Q: Carboxylates are costly to pull out of water, while nonpolar groups favor burial. How does an antibody grip a small, acidic protein that mixes the two?

The target is Diphthamide biosynthesis protein 3: MSYDDVEIEDMEWNEELQAYTYPCPCGDLFQITKDDLKLGEEIARCPSCSLYITVIYNIEDFSDHNRNNKPLQPSNPQSLTVA

The starting Fv is: VH: QVQLVQSGAEVKKPGSSVKVSCKASGGSLSNSQVSWVRQAPGQGLEWMGWIIIKYGVTNYAQKFQGRVIITADESSNTAYMELNSLKSEDTAVYYCAKTPDFEAHHRHGGGHLGFVIWGQGTMVTVSS VL: DIVLTQTPLSLPVSLGDQASISCRSSQSHYSSYYGNGLHWYLQKPGQSPKLLIYKTSNRESGVPDRFSGSGSGTDFTLKISRVEAEDLGVYFCSQETENPRETFGAGTKLELK

Predicted starting complex, target first:
């Protein structure tokens, strides 16, 4: 069940999970791995419930051409105050 | 301010079931997580499970898995807890409680920021 | 599941005393969005529990500033700088567990000597 559409810049990289994360209303975290993003996946699922979000991102940032293999960080300060 | 009003006290026999209601007034429960918490006489608080009403998503404490069913009717702004196969140790006050509303895309996320509003409690007595 | 251990289980005080209540979690839990998920409640006799402190140290609206929460990792503390009669009752800590389940400590009864 879709909860929201989320820009990847509003998600947080989690080193332990090796995934981008976003808070779920159930109290867990929606997750999507960098490998899945490279494959064009856009659904981040909650491991504890049936909710999911659609991740809005530019696949070129994760293509095989991107040799910097670094996680994206939340960078838009206004994303914390507006959707 | 949202208020939670629960159904009245019940006396039950072992092996039966009870269904307690929790109706909100002064605001919608749709964007809330509602938990059920019980307290046996003279004892502490024991979390049973929650529902996210808008989505019908539930989670149950392992102890109650298979015996508890938490549901809601969004149109009547009411959550329910049903406990099956009652035993004398299920004698307790049953509370409903809600978290703050969750908000997509906003800094005040909602979710698990504590139970900000509690119902008055419903005494369920299980005796033969 | 996480186990929360509160100490002491009973805390006799005189009015005006400082009181300190400990809550220790069996494992560390932290989220950038929800912090430790550690909350404090007061239940007065014959009443429903009432939220005092959320996310370790944030006072709920209407809670006097004589209440303060602190802690990190597995060790958390609720302090009352000057106990008043309306503060008497049972204090519970709670924490969100790994499978977004809630756990309560056993409670600390704050009572007059």
């Amino acid at each position: 069940m879709s909860y929201d559409d989320v820009e990847i810049e509003d998600m947080e990289w989690n080193e332990e999970l090796q995934a981008y994360t976003y808070p779920c209303p159930c109290g867990d975290l929606f997750q999507i791995t960098k490998d899945d993003l490279k494959l064009g996946e856009e659904i981040a699922r909650c491991p504890s419930c049936s909710l999911y979000i659609t991740v809005i991102y530019n696949i070129e940032d994760f293509s095989d051409h991107n040799r910097n293999n670094k996680p994206l960080q939340p960078s838009n300060p206004q994303s914390l105050t507006v959707a | 301010q949202v208020q939670l009003v629960q159904s009245g006290a019940e006396v039950k026999k072992p092996g039966s079931s009870v269904k307690v209601s929790c109706k909100a007034s002064g605001g919608s429960l749709s964007n809330s997580q509602v938990s059920w918490v019980r307290q046996a006489p003279g004892q502490g608080l024991e979390w049973m499970g929650w529902i996210i009403i808008k989505y019908g998503v539930t989670n149950y404490a392992q102890k109650f898995q298979g015996r508890v069913i938490i549901t809601a009717d969004e149109s009547s702004n009411t959550a329910y807890m049903e406990l099956n196969s009652l035993k004398s140790e299920d004698t307790a006050v049953y509370y409903c409680a809600k978290t703050p509303d969750f908000e997509a895309h906003h800094r005040h996320g909602g979710g698990h920021l504590g139970f900000v509003i509690w119902g008055q409690g419903t005494m369920v007595t299980v005796s033969s | 599941d996480i186990v929360l251990t509160q100490t002491p289980l009973s805390l006799p005080v005189s009015l005006g005393d400082q009181a300190s209540i400990s809550c220790r979690s069996s494992q560390s839990h932290y989220s950038s969005y929800y912090g430790n998920g550690l909350h404090w409640y007061l239940q007065k006799p014959g009443q429903s529990p009432k939220l005092l402190i959320y996310k370790t140290s944030n006072r709920e609206s209407g809670v006097p500033d004589r209440f303060s929460g602190s802690g990190s990792g597995t060790d958390f503390t609720l302090k009352i700088s000057r106990v008043e009669a309306e503060d008497l009752g049972v204090y519970f800590c709670s924490q969100e567990t790994e499978n977004p389940r809630e756990t309560f400590g056993a409670g600390t009864k704050l009572e007059l000597k």

A: The structures and binding changes here are all computed, and none is confirmed by measurement. The starting Fv has no reliable pose. H: and L: mark its heavy and light chains, each numbered sequentially; target residues have no prefix.

Q: Would H:His105Gly + H:His106Pro + H:His108Gly make the complex more or less stable?

A: About equally stable, by prediction. Removing three CDR-H3 imidazoles leaves the pose unresolved, and the start remains the running best.

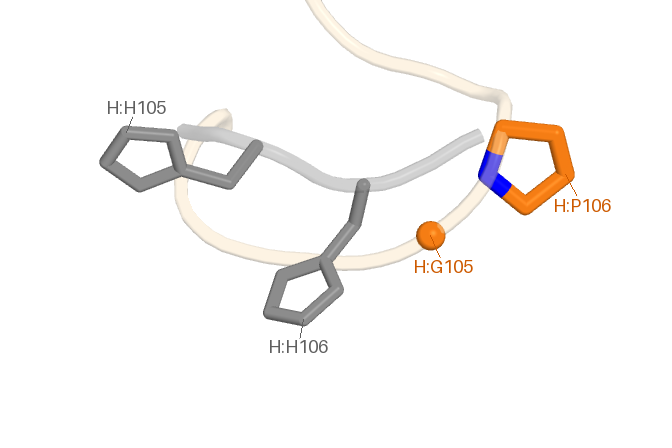
H:His105Gly and H:His106Pro, with old side chains gray and new ones orange; target residues, blue in other close-ups, are too distant to draw. Each close-up shows one of several predicted models, with close polar atoms joined by dashes; the text counts only contacts that most of the models share.

Q: Should H:Tyr55Ser + H:Val57Leu + H:Glu103Gln bind less well than the running best?

A: Yes, weaker binding is anticipated. With no dependable pose before or after, contacts cannot explain these CDR-H2 and CDR-H3 replacements.

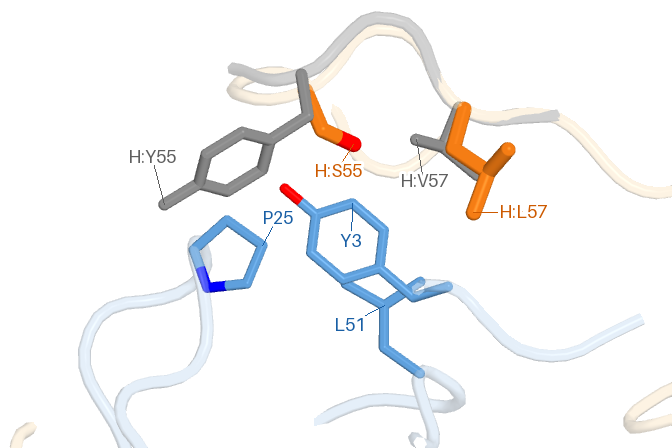
H:Tyr55Ser and H:Val57Leu with target Tyr3, Pro25 and Leu51.

Q: Would dropping H:Ala104Pro + H:His108Gly + L:Tyr33Glu mean missing a better binder?

A: Yes, predicted binding improves, making this the running best. A pose emerges: in CDR-H3, H:Pro104 rests on Tyr3 and H:Gly108 grazes Pro23. In CDR-L1, L:Glu33 lies against Pro23 and Leu29, despite the like charge of nearby Glu12. This round cannot divide the credit.

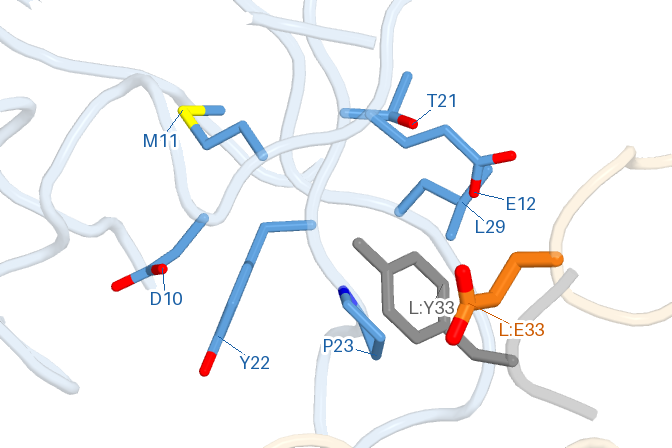
L:Tyr33Glu with target Glu12, Pro23 and Leu29.

Q: Does H:Pro104Arg make the binder stick better?

A: No, modelled binding worsens. A flexible cation replaces the ring that met Tyr3, and the pose becomes uncertain.

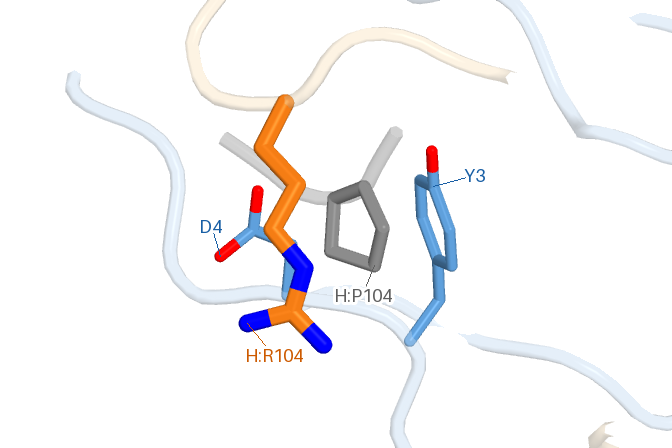
H:Pro104Arg with target Tyr3 and Asp4.

Q: With H:Pro104Ile, is the complex more or less stable?

A: Less stable, by prediction. Isoleucine finds no lasting contact, and the binder shifts, gaining hydrogen bonds to Gly27 and Asp28 but losing those to Asp4 and Asp10. Being nonpolar seems insufficient; proline's backbone constraint may matter.

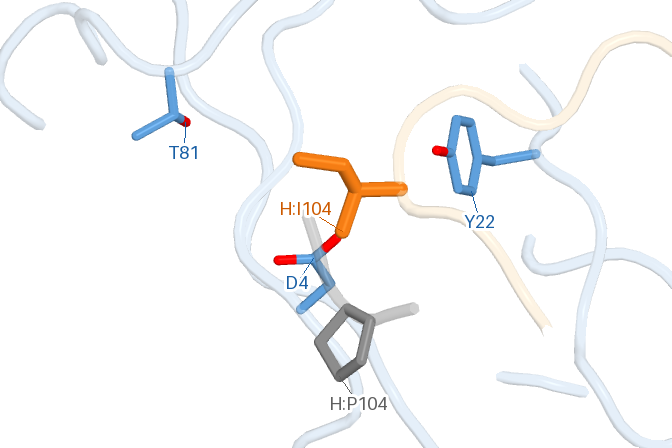
H:Pro104Ile with target Asp4, Tyr22 and Thr81.

Q: Would one anticipate weaker binding from H:Pro104Ala + H:His106Leu + L:Glu96Asn?

A: Yes, that is the prediction. Neither new heavy-chain residue holds a contact, while L:Asn96 in CDR-L3 only brushes Gly27. The pose moves, again losing the bonds to Asp4 and Asp10.

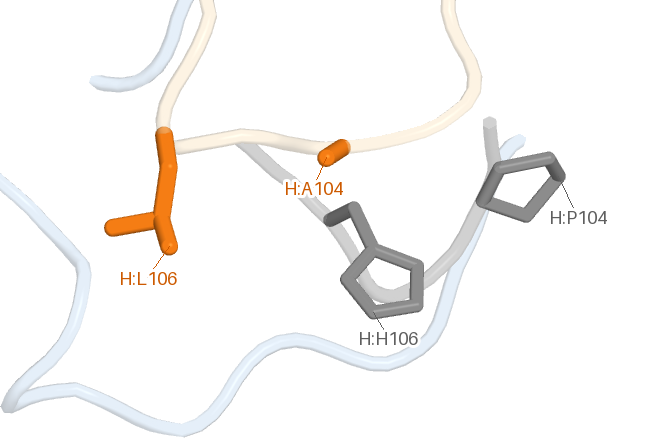
H:Pro104Ala and H:His106Leu, with no target residue near enough to draw.

Q: If I skip H:Tyr55Phe + H:Pro104Ile + H:His105Tyr, do I miss an improvement?

A: No, computed binding declines and no clear pose remains. Previously, H:Tyr55 covered Met1, Tyr3 and Leu51, and the H:His105 backbone bonded to Asp4. The isoleucine is unfavorable alone, so the other replacements cannot be judged.

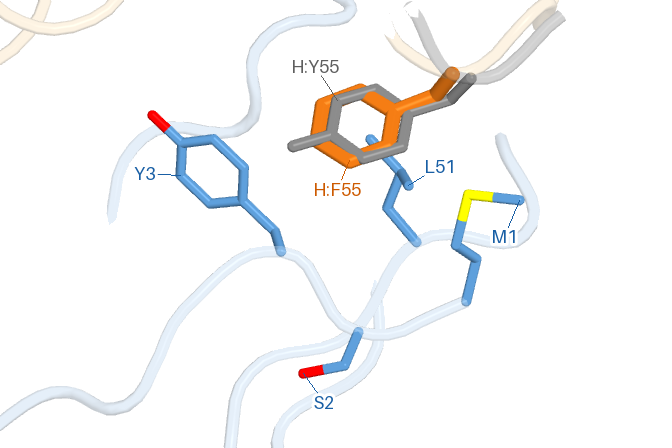
H:Tyr55Phe with target Met1, Tyr3 and Leu51.

Q: Does L:Ser32Met improve the grip?

A: No, predicted binding weakens and the pose is unresolved. This CDR-L1 serine hydrogen-bonds to Glu12, and the bulkier methionine has no hydroxyl to offer a carboxylate.

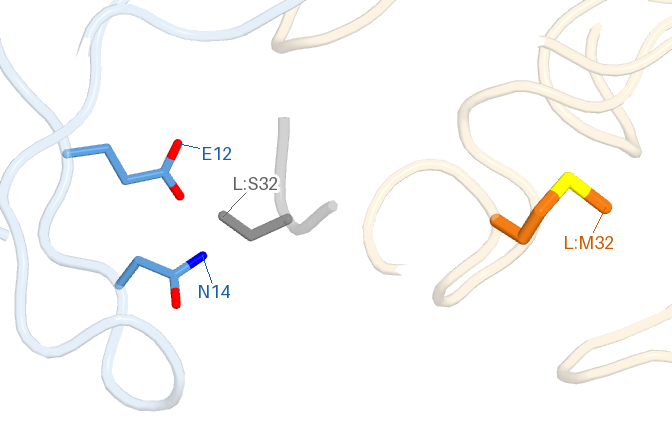
L:Ser32Met with target Glu12 and Asn14.

Q: How stable would the complex be with H:Tyr55Glu + H:Glu103Tyr + H:Pro104Trp?

A: Far less stable in the model, with no trustworthy pose. All three original residues touch Tyr3, H:Glu103 only faintly. Putting a carboxylate by Met1 and Leu51 plausibly compounds the loss of proline.

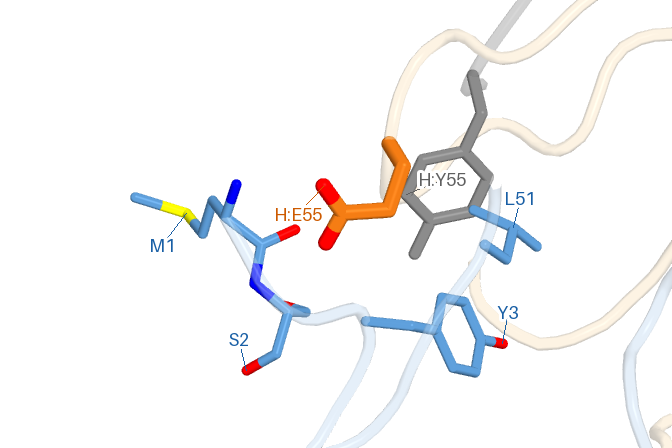
H:Tyr55Glu with target Met1, Tyr3 and Leu51.

Q: Should H:Gly110Lys + L:Ser31Arg bind less well?

A: Yes, weaker binding is expected. L:Arg31 meets Leu29 more fully than serine, but H:Lys110 merely skims Pro23, as glycine did Pro25. In the shifted pose, H:Arg107 gains a salt bridge to Asp10 but leaves its backbone, Tyr22 and Pro23. Extra positive charge apparently does not suffice.

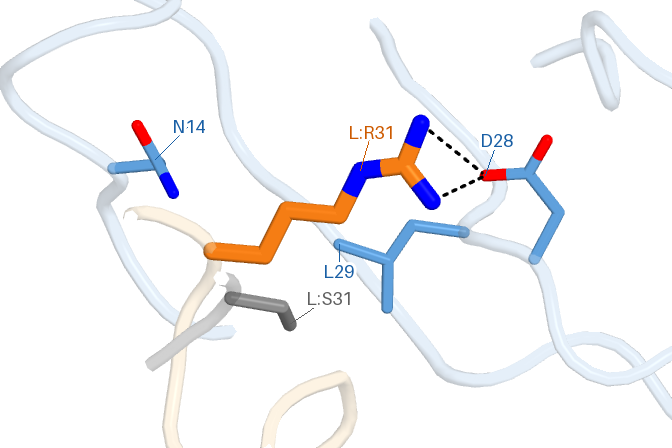
L:Ser31Arg with target Asn14, Asp28 and Leu29.

Q: Would dropping L:Ser31Asn + L:Glu96Arg cost me a better binder?

A: Yes, it is predicted to bind better and becomes the running best. L:Asn31 settles against Leu29, and L:Arg96 grazes Cys26. H:Gln33 gains a hydrogen bond to the Pro25 backbone, while H:His112 loses one to Gly27. Reversing a negative charge may suit this acidic target, but neither replacement is isolated.

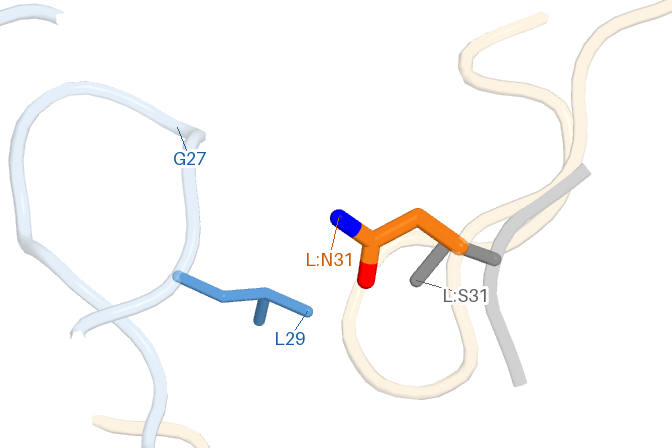
L:Ser31Asn with target Gly27 and Leu29.

Q: Does H:Pro104Trp + L:Asn31Met make it stick better?

A: No, modelled binding worsens. The pose shifts, placing tryptophan on Tyr22 and Pro23 instead of Tyr3, and methionine on Gly27 and Asp28 instead of Leu29. H:His105 loses its hold on Asp4.

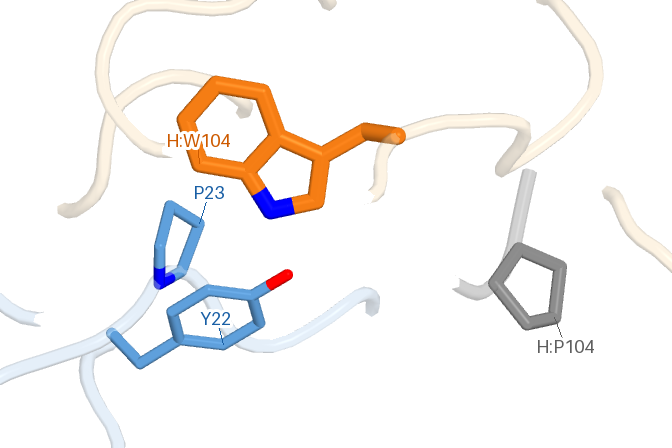
H:Pro104Trp with target Tyr22 and Pro23.

Q: Would L:Pro100Ala leave the complex more or less stable?

A: More stable, by prediction, so it joins the running best. This CDR-L3 proline touches Cys26, Gly27, Asp28 and Ser48, whereas alanine keeps only Cys26. The contacts do not explain the gain; perhaps crowding or backbone strain eases.

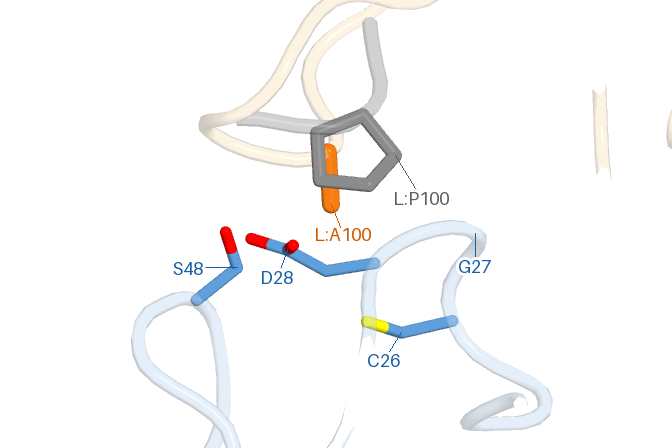
L:Pro100Ala with target Cys26, Gly27, Asp28 and Ser48.

Q: Would one anticipate weaker binding with H:Ile52Gly?

A: Yes, far weaker binding is predicted, with no settled pose. Glycine removes the branched CDR-H2 side chain covering Pro25 and Cys26, suggesting that this nonpolar contact is an anchor.

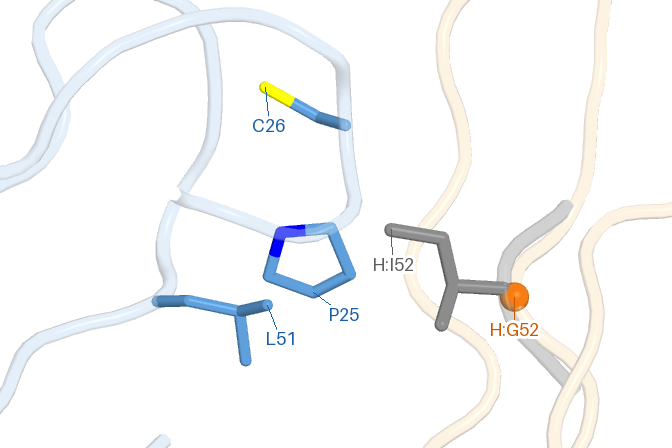
H:Ile52Gly with target Pro25, Cys26 and Leu51.

Q: If I omit H:Trp50Pro + H:Arg107Ser + L:Arg96Lys, am I missing a better binder?

A: No, computed binding falls sharply. Proline loses tryptophan's contact with Cys26. Serine gives up arginine's Glu12 salt bridge and Asp10 backbone bond, and scarcely reaches Tyr22 and Pro23. Lysine trades a Cys26 backbone bond for contact with Gly27. Any of these could contribute.

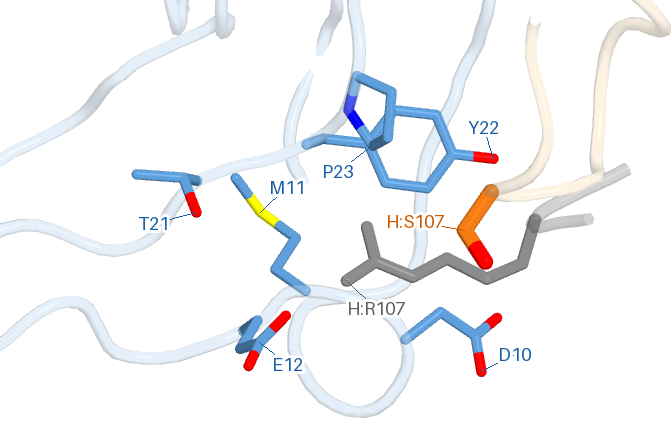
H:Arg107Ser with target Asp10, Glu12, Tyr22 and Pro23.

Q: Does L:Glu33Gln + L:Tyr34Arg + L:Ala100Ser strengthen binding?

A: No, predicted binding is far worse. Glutamine turns the like-charge pairing with Glu12 into a hydrogen bond, and serine bonds to the Cys26 and Asp28 backbones. But arginine loses tyrosine's hold on Pro23, Cys24 and Gly27, and the shifted pose strips contacts from H:Arg107. Those losses probably outweigh the new bonds.

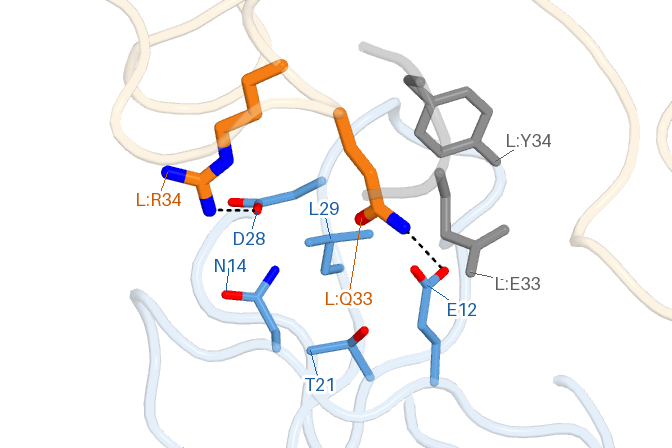
L:Tyr34Arg and L:Glu33Gln with target Glu12, Asp28 and Leu29.

Q: With L:Tyr34Ser, is the complex more or less stable?

A: Less stable, the model says. The ring's packing and the hydrogen bond to the Cys24 backbone both disappear, and H:Arg107 rearranges its contacts. Serine keeps a hydroxyl but presumably lacks the reach.

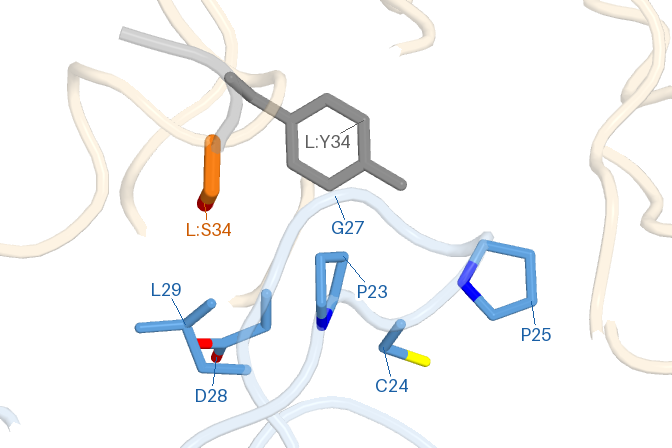
L:Tyr34Ser with target Pro23, Cys24 and Gly27.

Q: Which design is best overall?

A: The one carrying H:Ala104Pro + H:His108Gly + L:Ser31Asn + L:Tyr33Glu + L:Glu96Arg + L:Pro100Ala. It is predicted to bind far better than the start, through a confidently modelled interface.

Its sequence is: VH: QVQLVQSGAEVKKPGSSVKVSCKASGGSLSNSQVSWVRQAPGQGLEWMGWIIIKYGVTNYAQKFQGRVIITADESSNTAYMELNSLKSEDTAVYYCAKTPDFEPHHRGGGGHLGFVIWGQGTMVTVSS VL: DIVLTQTPLSLPVSLGDQASISCRSSQSHYNSEYGNGLHWYLQKPGQSPKLLIYKTSNRESGVPDRFSGSGSGTDFTLKISRVEAEDLGVYFCSQRTENARETFGAGTKLELK

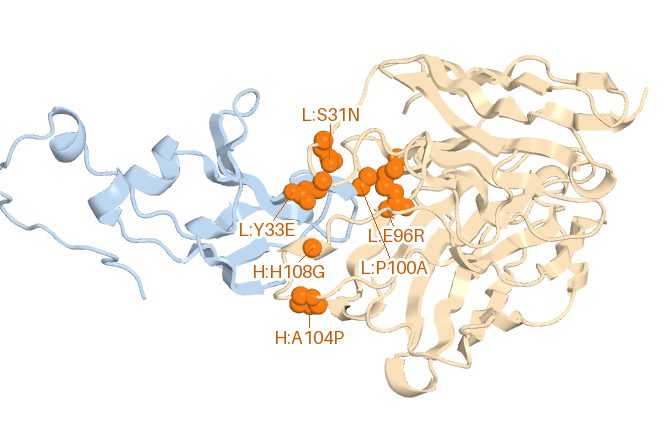
The final complex, with the target pale blue, the binder pale orange and side chains that differ from the start as orange spheres.

Q: What does this target want from a binder?

A: The predictions favor nonpolar and aromatic cover over Pro23 through Gly27, from H:Ile52 and L:Tyr34 alongside H:Trp50 and H:Phe102. Around Tyr3 and Leu51, they favor aromatic H:Tyr55, nonpolar H:Val57 and rigid H:Pro104. Beside Cys26, the small L:Ala100 is preferred to proline.

Polar contacts complete the modelled grip: H:His105 bonds to Asp4, H:Arg107 pairs with Glu12, and L:Asn31 and L:Arg96 bond to the Gly27 and Cys26 backbones, though none of these is varied alone. L:Ser32 also fares better than methionine.

The predictions argue against shrinking the anchors, replacing H:Pro104, or adding charges and hydrogen bonds at the expense of existing packing.